Fitting an antibody to UPF0250 protein COB30_24000

How do you cover hydrophobic side chains when charged groups and backbone lie among them, each needing water or a polar partner? That is the problem posed by the strands and helices of this site on UPF0250 protein COB30_24000, from an Ectothiorhodospiraceae bacterium. Our binder is an antibody Fv. Nothing here is measured; every structure and outcome is predicted.

Here is the target: MSTDDTDNNGKNNGINNGNNGDRATNRNHSDDLESVIKYPCEFPVKAMGKNDAQLEAAVLDIIHRHAPGLKEGAIKTRPSSNGKYLSITITITAQNRAQLDAIYQELTDCERVLMAL

Here is the starting design: VH: QVQLQQSGAELVKPGASVKISCKASGYDFTKTLINWVKQRPGKGLEWIGQIIAEDDEVNYNGKFKGKATLTADKSSSTAYMQFSSLTSEDSAVYFCARMGFFPGHDKNYWGQGTTLTVSS VL: DIQMTQTTSSLSASLGDRVSISCRASQDISSFLNWYQQKPDGTVKLLIHYAKFSASGVPSRFSGSGFGTDYSLTITNLEQEDIATYFCQQLDDSPYTFGAGTKLEIK

Backbone model:
């Protein structure tokens, strides 16, 4: 068995961009496997809503429950040009698609979240 | 289920005003954000702005500030885009759309488009 | 404003081919990028969210890649139904600008 990146466990190459299937043994253009996001990966979860502390607290609560152990500097915010709306980006180490789906389901259900990217 | 249904094609003269509608159904309009997009032949797509129906707050692309006015009517679940002082440069297809939700929790919907023709 | 550049305005290919459509941002957009397909009848459909996640119902022959400022949409095993114009859009910061589009034709 080749050890050349066939195991993407423990290597975050920032590539969880879906251009490489980790189980693909042969690639050709006609039946190529869809690019698969390789977990674990750094994933910036972005949510937007009204600019108040309650938005930030709600988004952090959702993220922390599904992805505890956020690194320092994981949270970035950017207000809209008129200052009334806030974009919050929280970078997590995503473990699998189910984790991301759970996060986005809660963000979608959150009344304070107007967009989740 | 979820639909964004736009008003029909408009043929207008230069200098006139027009109001295009986008009726939402199948979800709670008051907690949504509706985007508007312009498409001229050969010019691609241009983001006009977005409106939050709950409080009528609008974030405009500066290119369209003063040209387009975005409003919403919560009681009819309808977003509107109004132009004034129309010129031939305003001839385009205009879309309303919900954008920005992660696939699988899909809140990404586009209206069918409204063709506006400004001709003398 | 973030400028989105699709340098190829049109692309001609054969059925069964593999093509890639490029999109470049004027600054790092942290993969907050969507790909859209506009069919000849004018209908617009989301293909790819966050640079690489497929929307519901999108065939697996469509895939997205890239990070930072450089992104691409790859279509394999081209089919007749893939005749369309493809747009990228950044959603990192407003105004949420689009590329000029790449028209795909099947020869």
């Amino acid at each position: 068995m080749s050890t050349d990146d066939t195991d993407n466990n423990g290597k975050n190459n920032g590539i969880n961009n879906g251009n490489n299937g980790d189980r693909a043994t042969n690639r050709n253009h006609s039946d190529d496997l869809e690019s698969v996001i390789k977990y674990p990966c750094e994933f910036p979860v972005k949510a937007m809503g009204k600019n108040d502390a309650q938005l930030e607290a709600a988004v952090l609560d959702i993220i922390h429950r599904h992805a505890p152990g956020l690194k320092e500097g994981a949270i970035k915010t950017r207000p809209s040009s008129n200052g009334k709306y806030l974009s919050i980006t929280i970078t997590i180490t995503a473990q699998n698609r189910a984790q991301l789906d759970a996060i986005y389901q809660e963000l979608t259900d959150c009344e304070r979240v107007l967009m989740a990217l | 289920q979820v639909q964004l249904q736009q008003s029909g094609a408009e043929l207008v003269k230069p200098g006139a005003s027009v109001k295009i509608s986008c009726k939402a159904s199948g979800y709670d309009f008051t907690k949504t954000l509706i985007n508007w997009v312009k498409q001229r032949p050969g010019k691609g797509l241009e983001w006009i702005g977005q409106i939050i129906a709950e409080d009528d707050e609008v974030n405009y692309n500066g290119k369209f500030k003063g040209k387009a006015t975005l409003t919403a009517d919560k009681s009819s679940s309808t977003a509107y885009m109004q132009f004034s002082s129309l010129t031939s440069e305003d001839s385009a297809v205009y879309f309303c759309a919900r954008m920005g939700f992660f696939p699988g929790h899909d809140k990404n919907y586009w209206g069918q488009g409204t063709t506006l023709t400004v001709s003398s | 404003d973030i400028q989105m550049t699709q340098t190829t305005s049109s692309l001609s290919a054969s059925l069964g081919d593999r093509v890639s459509i490029s999109c470049r941002a004027s600054q790092d957009i942290s993969s907050f990028l969507n790909w859209y397909q506009q069919k000849p009848d004018g209908t617009v459909k989301l293909l790819i969210h966050y640079a690489k996640f497929s929307a519901s119902g999108v065939p697996s022959r469509f895939s997205g890649s890239g990070f930072g400022t450089d992104y691409s949409l790859t279509i394999t095993n081209l089919e007749q139904e893939d005749i369309a114009t493809y747009f990228c859009q950044q959603l990192d910061d407003s105004p949420y600008t689009f590329g000029a589009g790449t028209k795909l034709e099947i020869k």

Numbering runs sequentially along each chain. Binder residues are labelled heavy or light, and unlabelled residues belong to the target.

We begin with heavy G100D plus light L91N, a mutant predicted to bind about as strongly as the start, which we keep. The aspartate meets M115 but lacks glycine's backbone hydrogen bond to A116. The asparagine trades contact with L117 for a backbone hydrogen bond to K46. Gains and losses may cancel.

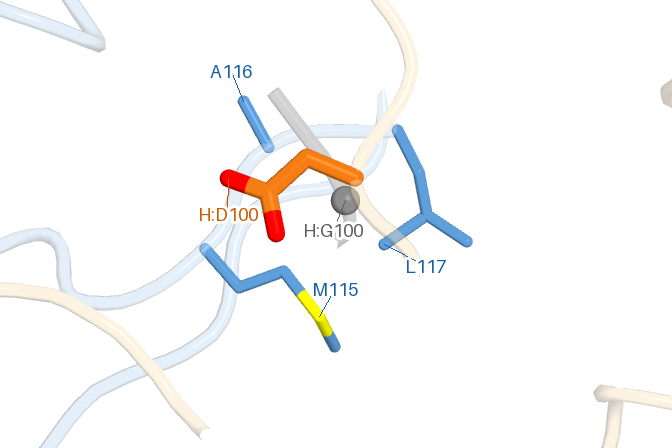
Heavy G100D near M115, A116 and L117, with the old side chain gray, the new orange and target residues blue. Each close-up shows one of several predicted models, with close polar atoms joined by dashes; a bond that most other predictions lack is treated as absent in the text.

When it comes to heavy P103F, predicted binding stays about level, so the start remains the running best. Proline only grazes R97, whereas phenylalanine reaches F43 and Y104. Why that brings no benefit is unclear.

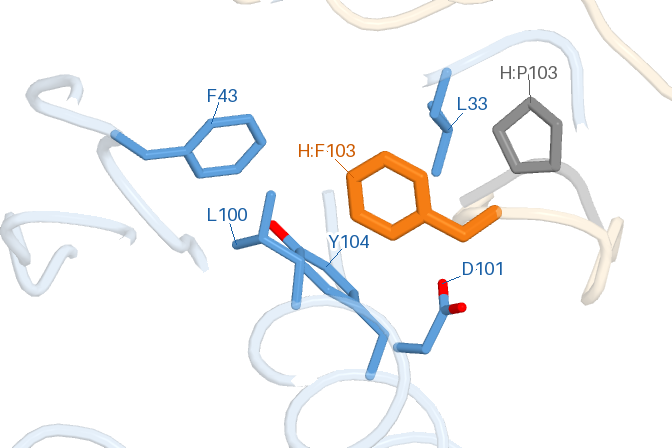
Heavy P103F near F43 and Y104, with the old binder overlaid on the new pose.

Combining heavy I52D, heavy F101K, heavy F102D and light D92F hurts predicted binding badly, leaving no reliable pose. The original heavy residues cover Y85, Y104, L114 and M115, while light D92 pairs with K46 and R78. Losing both hydrophobic cover and salt bridges is a plausible cause.

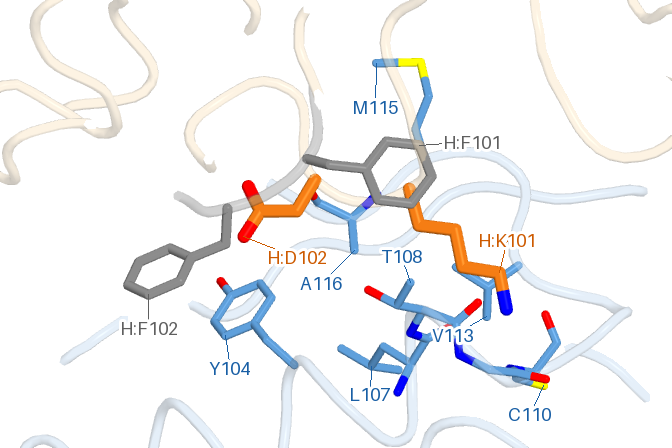
Heavy F101K and heavy F102D, placed on the earlier pose near Y104 and M115.

With heavy E57A, heavy G100W, light F32Y and light Y50L, the modelled grip is weaker. In a different pose, tryptophan reaches M115 and L117, tyrosine bonds to the P44 backbone, and leucine still meets F43 and P44. The gains may not repay losing heavy E57's salt bridge to K84 and heavy G100's bond to A116.

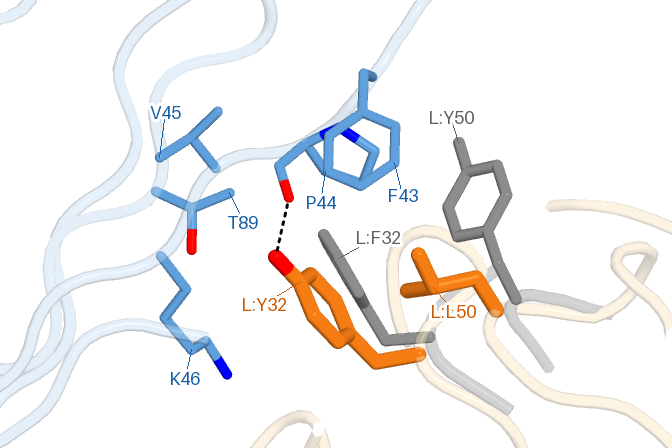
Light F32Y and light Y50L near F43, P44 and K46, with the old binder overlaid.

The mutant carrying heavy F101T, heavy F102T, light L91I and light D93S is predicted to bind far less strongly, and its pose is uncertain. Small threonines probably cannot replace the rings against Y104, L114 and M115, though the light mutations, at positions facing L117 and R78, may contribute.

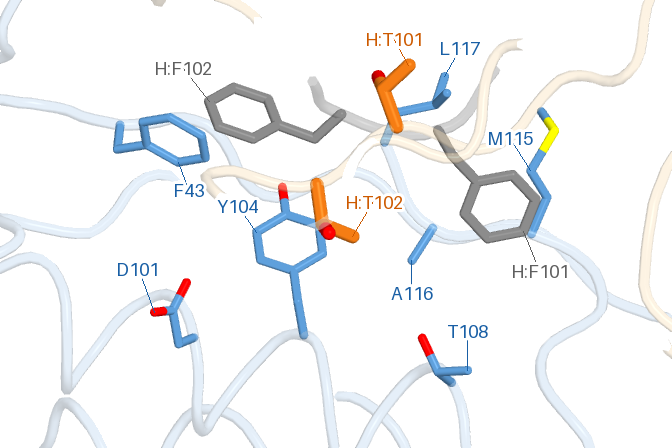
Heavy F101T and heavy F102T near Y104, M115 and A116.

As for heavy L33F, heavy P103F, light K52I and light S54L, predicted binding gets far better, and all four enter the running best. Heavy F33 keeps leucine's contacts with L114 and M115 and adds Y85, while heavy F103 meets Y104. Light I52 lies against V36 and I37, where lysine met N17 and I37. Light position 54 makes no lasting contact with either side chain. Broader hydrophobic cover may explain the gain, but we cannot credit any single mutation.

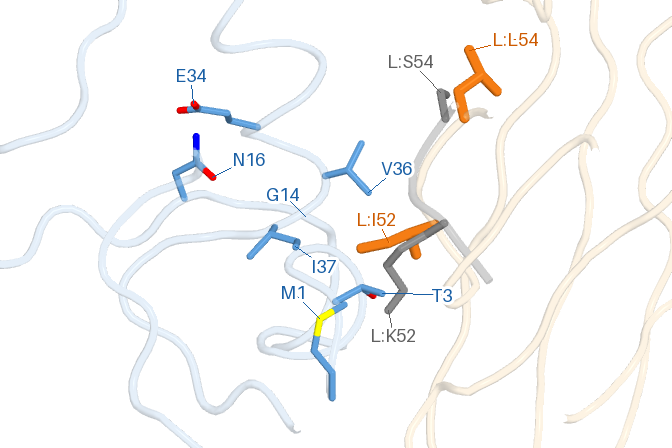
Light K52I and light S54L, shown with V36 and I37.

Introducing heavy F33D and heavy I52D sharply hurts computed binding, and no dependable pose emerges. Both old side chains rest against Y85 and L114, where burying two carboxylates would probably be costly.

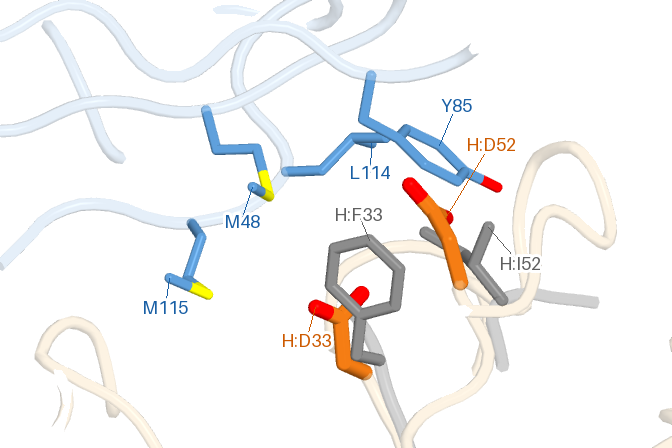
Heavy F33D and heavy I52D, placed on the earlier pose near Y85, L114 and M115.

With heavy F101H and light S94D, the predicted grip improves, and we keep both. Histidine preserves most of phenylalanine's contacts and hydrogen-bonds to the backbone of V113 and A116. The aspartate bonds to S81, backbone included, where serine had no steady partner. Heavy N59 also gains N82, though heavy G100 loses its bond to A116. Either mutation could help by satisfying polar groups.

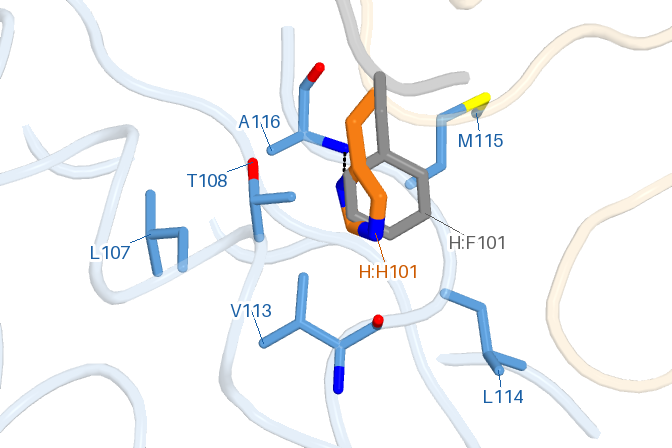
Heavy F101H among T108, V113, M115 and A116.

The mutant with light I52A and light F53A is expected to bind less strongly than the running best. The old side chains together cover L33, V36, I37 and F43; the alanines manage only a brush with V36. Methyl groups seem too short for this patch.

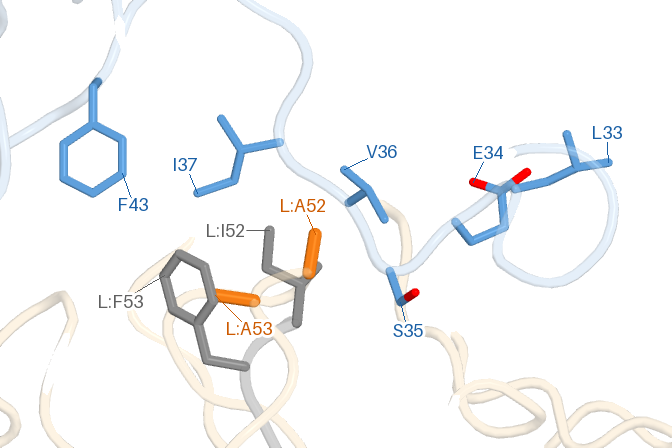
Light I52A and light F53A near V36, I37 and F43.

When we turn to light F32M and light F53N, modelled binding gets much worse. Methionine keeps P44 and K46 but loses T89 and L117, and asparagine retains only I37. Thinner hydrophobic cover at both positions may be responsible.

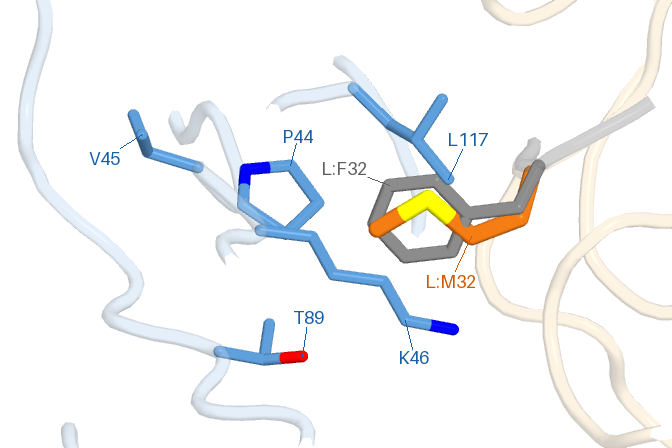
Light F32M near P44, K46, T89 and L117.

Making heavy F33V, heavy D55Q, light Y50W and light F53Y greatly harms predicted binding, and the pose changes. Valine meets M115 in place of M48, Y85 and L114, and glutamine forfeits the K50 salt bridge. Tryptophan loses a hydrogen bond to P44, while the new tyrosine leaves I37 and F43. Any of these losses could matter.

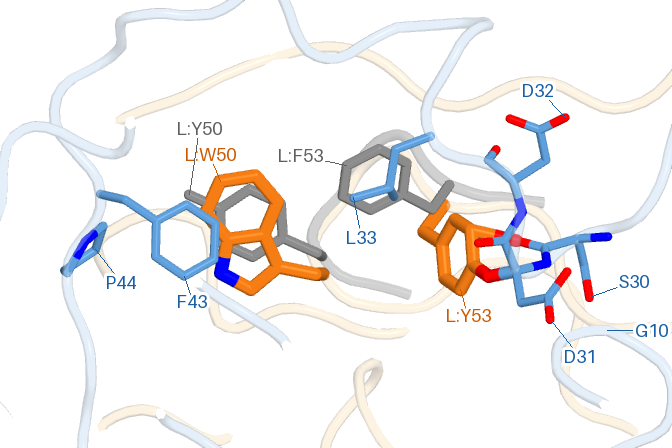
Light F53Y and light Y50W near the target's L33, F43 and P44, with the old binder overlaid.

With heavy F33W, heavy G100D, heavy H101Y and light F32R, the computed grip is far weaker. Tryptophan loses M48 and L114, aspartate finds no steady partner, and tyrosine lacks histidine's hydrogen bonds. Arginine bonds to the backbone of P44 and L117, apparently without making up the difference.

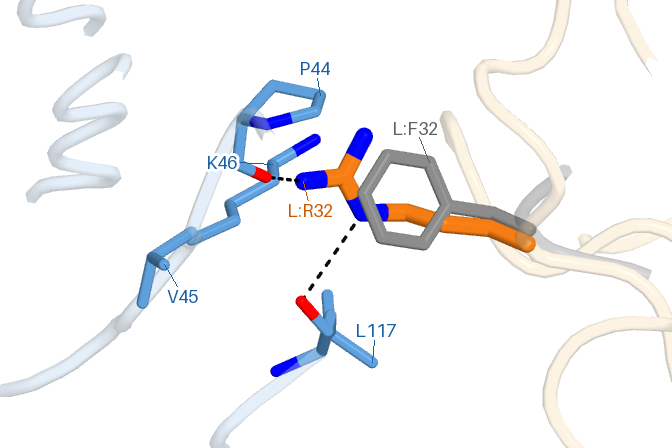
Light F32R near P44, K46 and L117, with the old binder overlaid.

The single mutant heavy I52D is predicted to bind more strongly, and becomes the running best. Isoleucine leaned on Y85 and L114; aspartate stays against Y85, hydrogen-bonds to it and forms a salt bridge with K50. As the pose adjusts, heavy F102 gains Y104 and heavy F103 gains F43. A charge seems welcome here because it has partners. That suggests the earlier double aspartate suffered from heavy F33D, or from the two charges together.

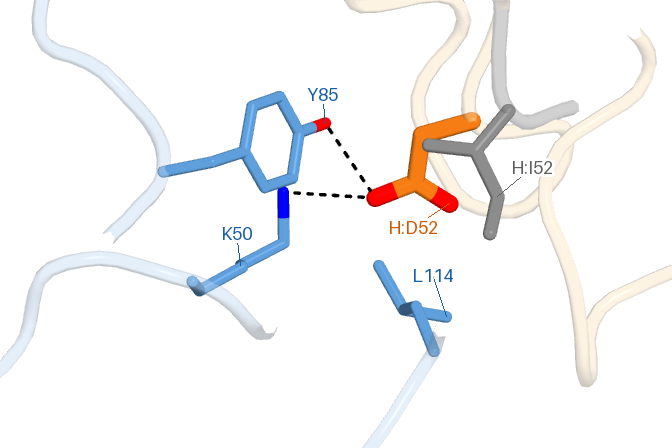
Heavy I52D beside K50, Y85 and L114.

For heavy K31L, heavy V58T, heavy N59D and heavy F103K, predicted binding falls steeply. Leucine reaches E111 and threonine keeps its backbone bond to N82, but aspartate loses asparagine's bond to that residue. Lysine abandons F43, R97, L100 and Y104 for the target's L33. Vacating that largely hydrophobic patch is a likely cost, though not one tested alone.

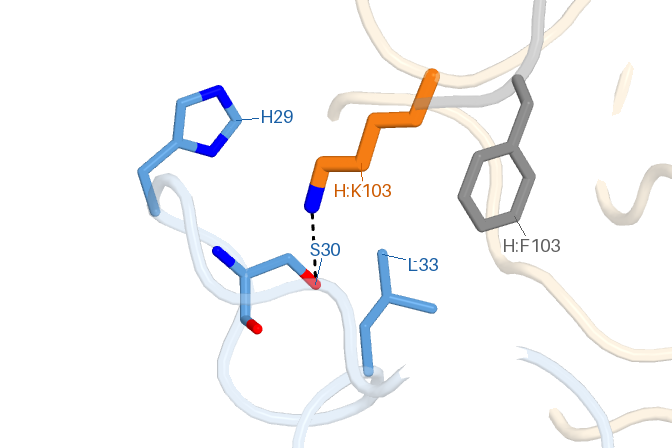
Heavy F103K near the target's H29, S30 and L33, with the old binder overlaid.

Light D94N on its own severely hurts modelled binding. Aspartate hydrogen-bonds to S81, whereas asparagine makes no stable contact, and heavy N59 lets go of N82 too. Since the two side chains are nearly the same size, the carboxylate itself appears to secure this target loop.

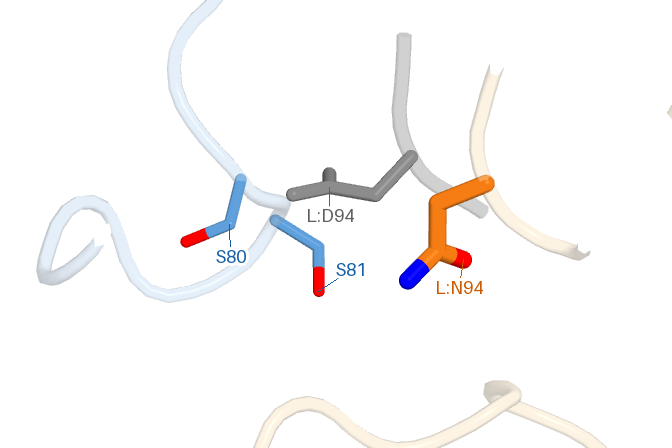
Light D94N beside S80 and S81.

With light F53V, the predicted grip is about the same, and the running best stands. Phenylalanine covers V36, I37 and F43, while valine just skims I37. Light L91 gains L117, which may compensate, or the ring may matter less than its contacts suggest.

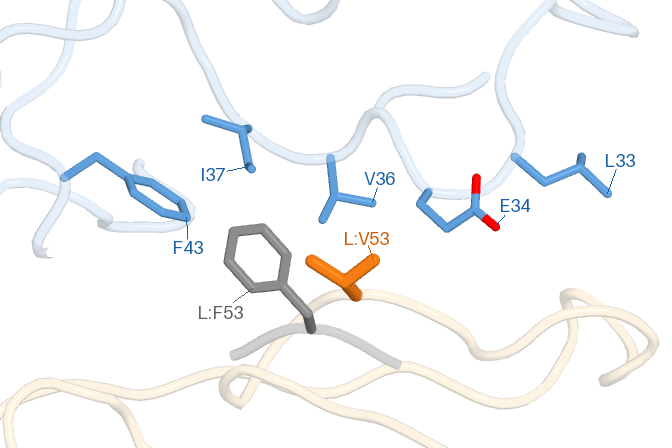
Light F53V near V36, I37 and F43.

The best design overall therefore carries heavy L33F, heavy I52D, heavy F101H, heavy P103F, light K52I, light S54L and light S94D. It is predicted to bind far better than the start, with a confidently modelled interface.

Here is its sequence: VH: QVQLQQSGAELVKPGASVKISCKASGYDFTKTFINWVKQRPGKGLEWIGQIDAEDDEVNYNGKFKGKATLTADKSSSTAYMQFSSLTSEDSAVYFCARMGHFFGHDKNYWGQGTTLTVSS VL: DIQMTQTTSSLSASLGDRVSISCRASQDISSFLNWYQQKPDGTVKLLIHYAIFLASGVPSRFSGSGFGTDYSLTITNLEQEDIATYFCQQLDDDPYTFGAGTKLEIK

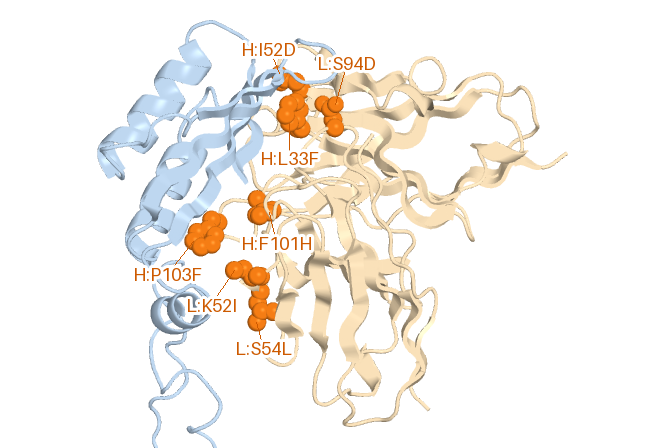
The final complex, with the target pale blue, the binder pale orange and side chains that differ from the start as orange spheres.

So what does this target want? The predictions favor aromatic cover from heavy F33 over M48, Y85, L114 and M115, from heavy F102 and heavy F103 around Y104, and from light F32 and light Y50 around P44, with hydrophobic light I52 beside V36. That support comes from combined mutations; heavy P103F alone changes little, and light position 53 tolerates valine.

The clearest predicted preferences are for aspartate at heavy 52, facing K50 and Y85, and at light 94, facing S81. The favored design also keeps heavy D55 by K50, light D92 by K46 and R78, and heavy H101 along the A116 backbone. The predictions argue against neutralizing light D94, stripping several hydrophobic contacts together, or replacing the central rings with charges.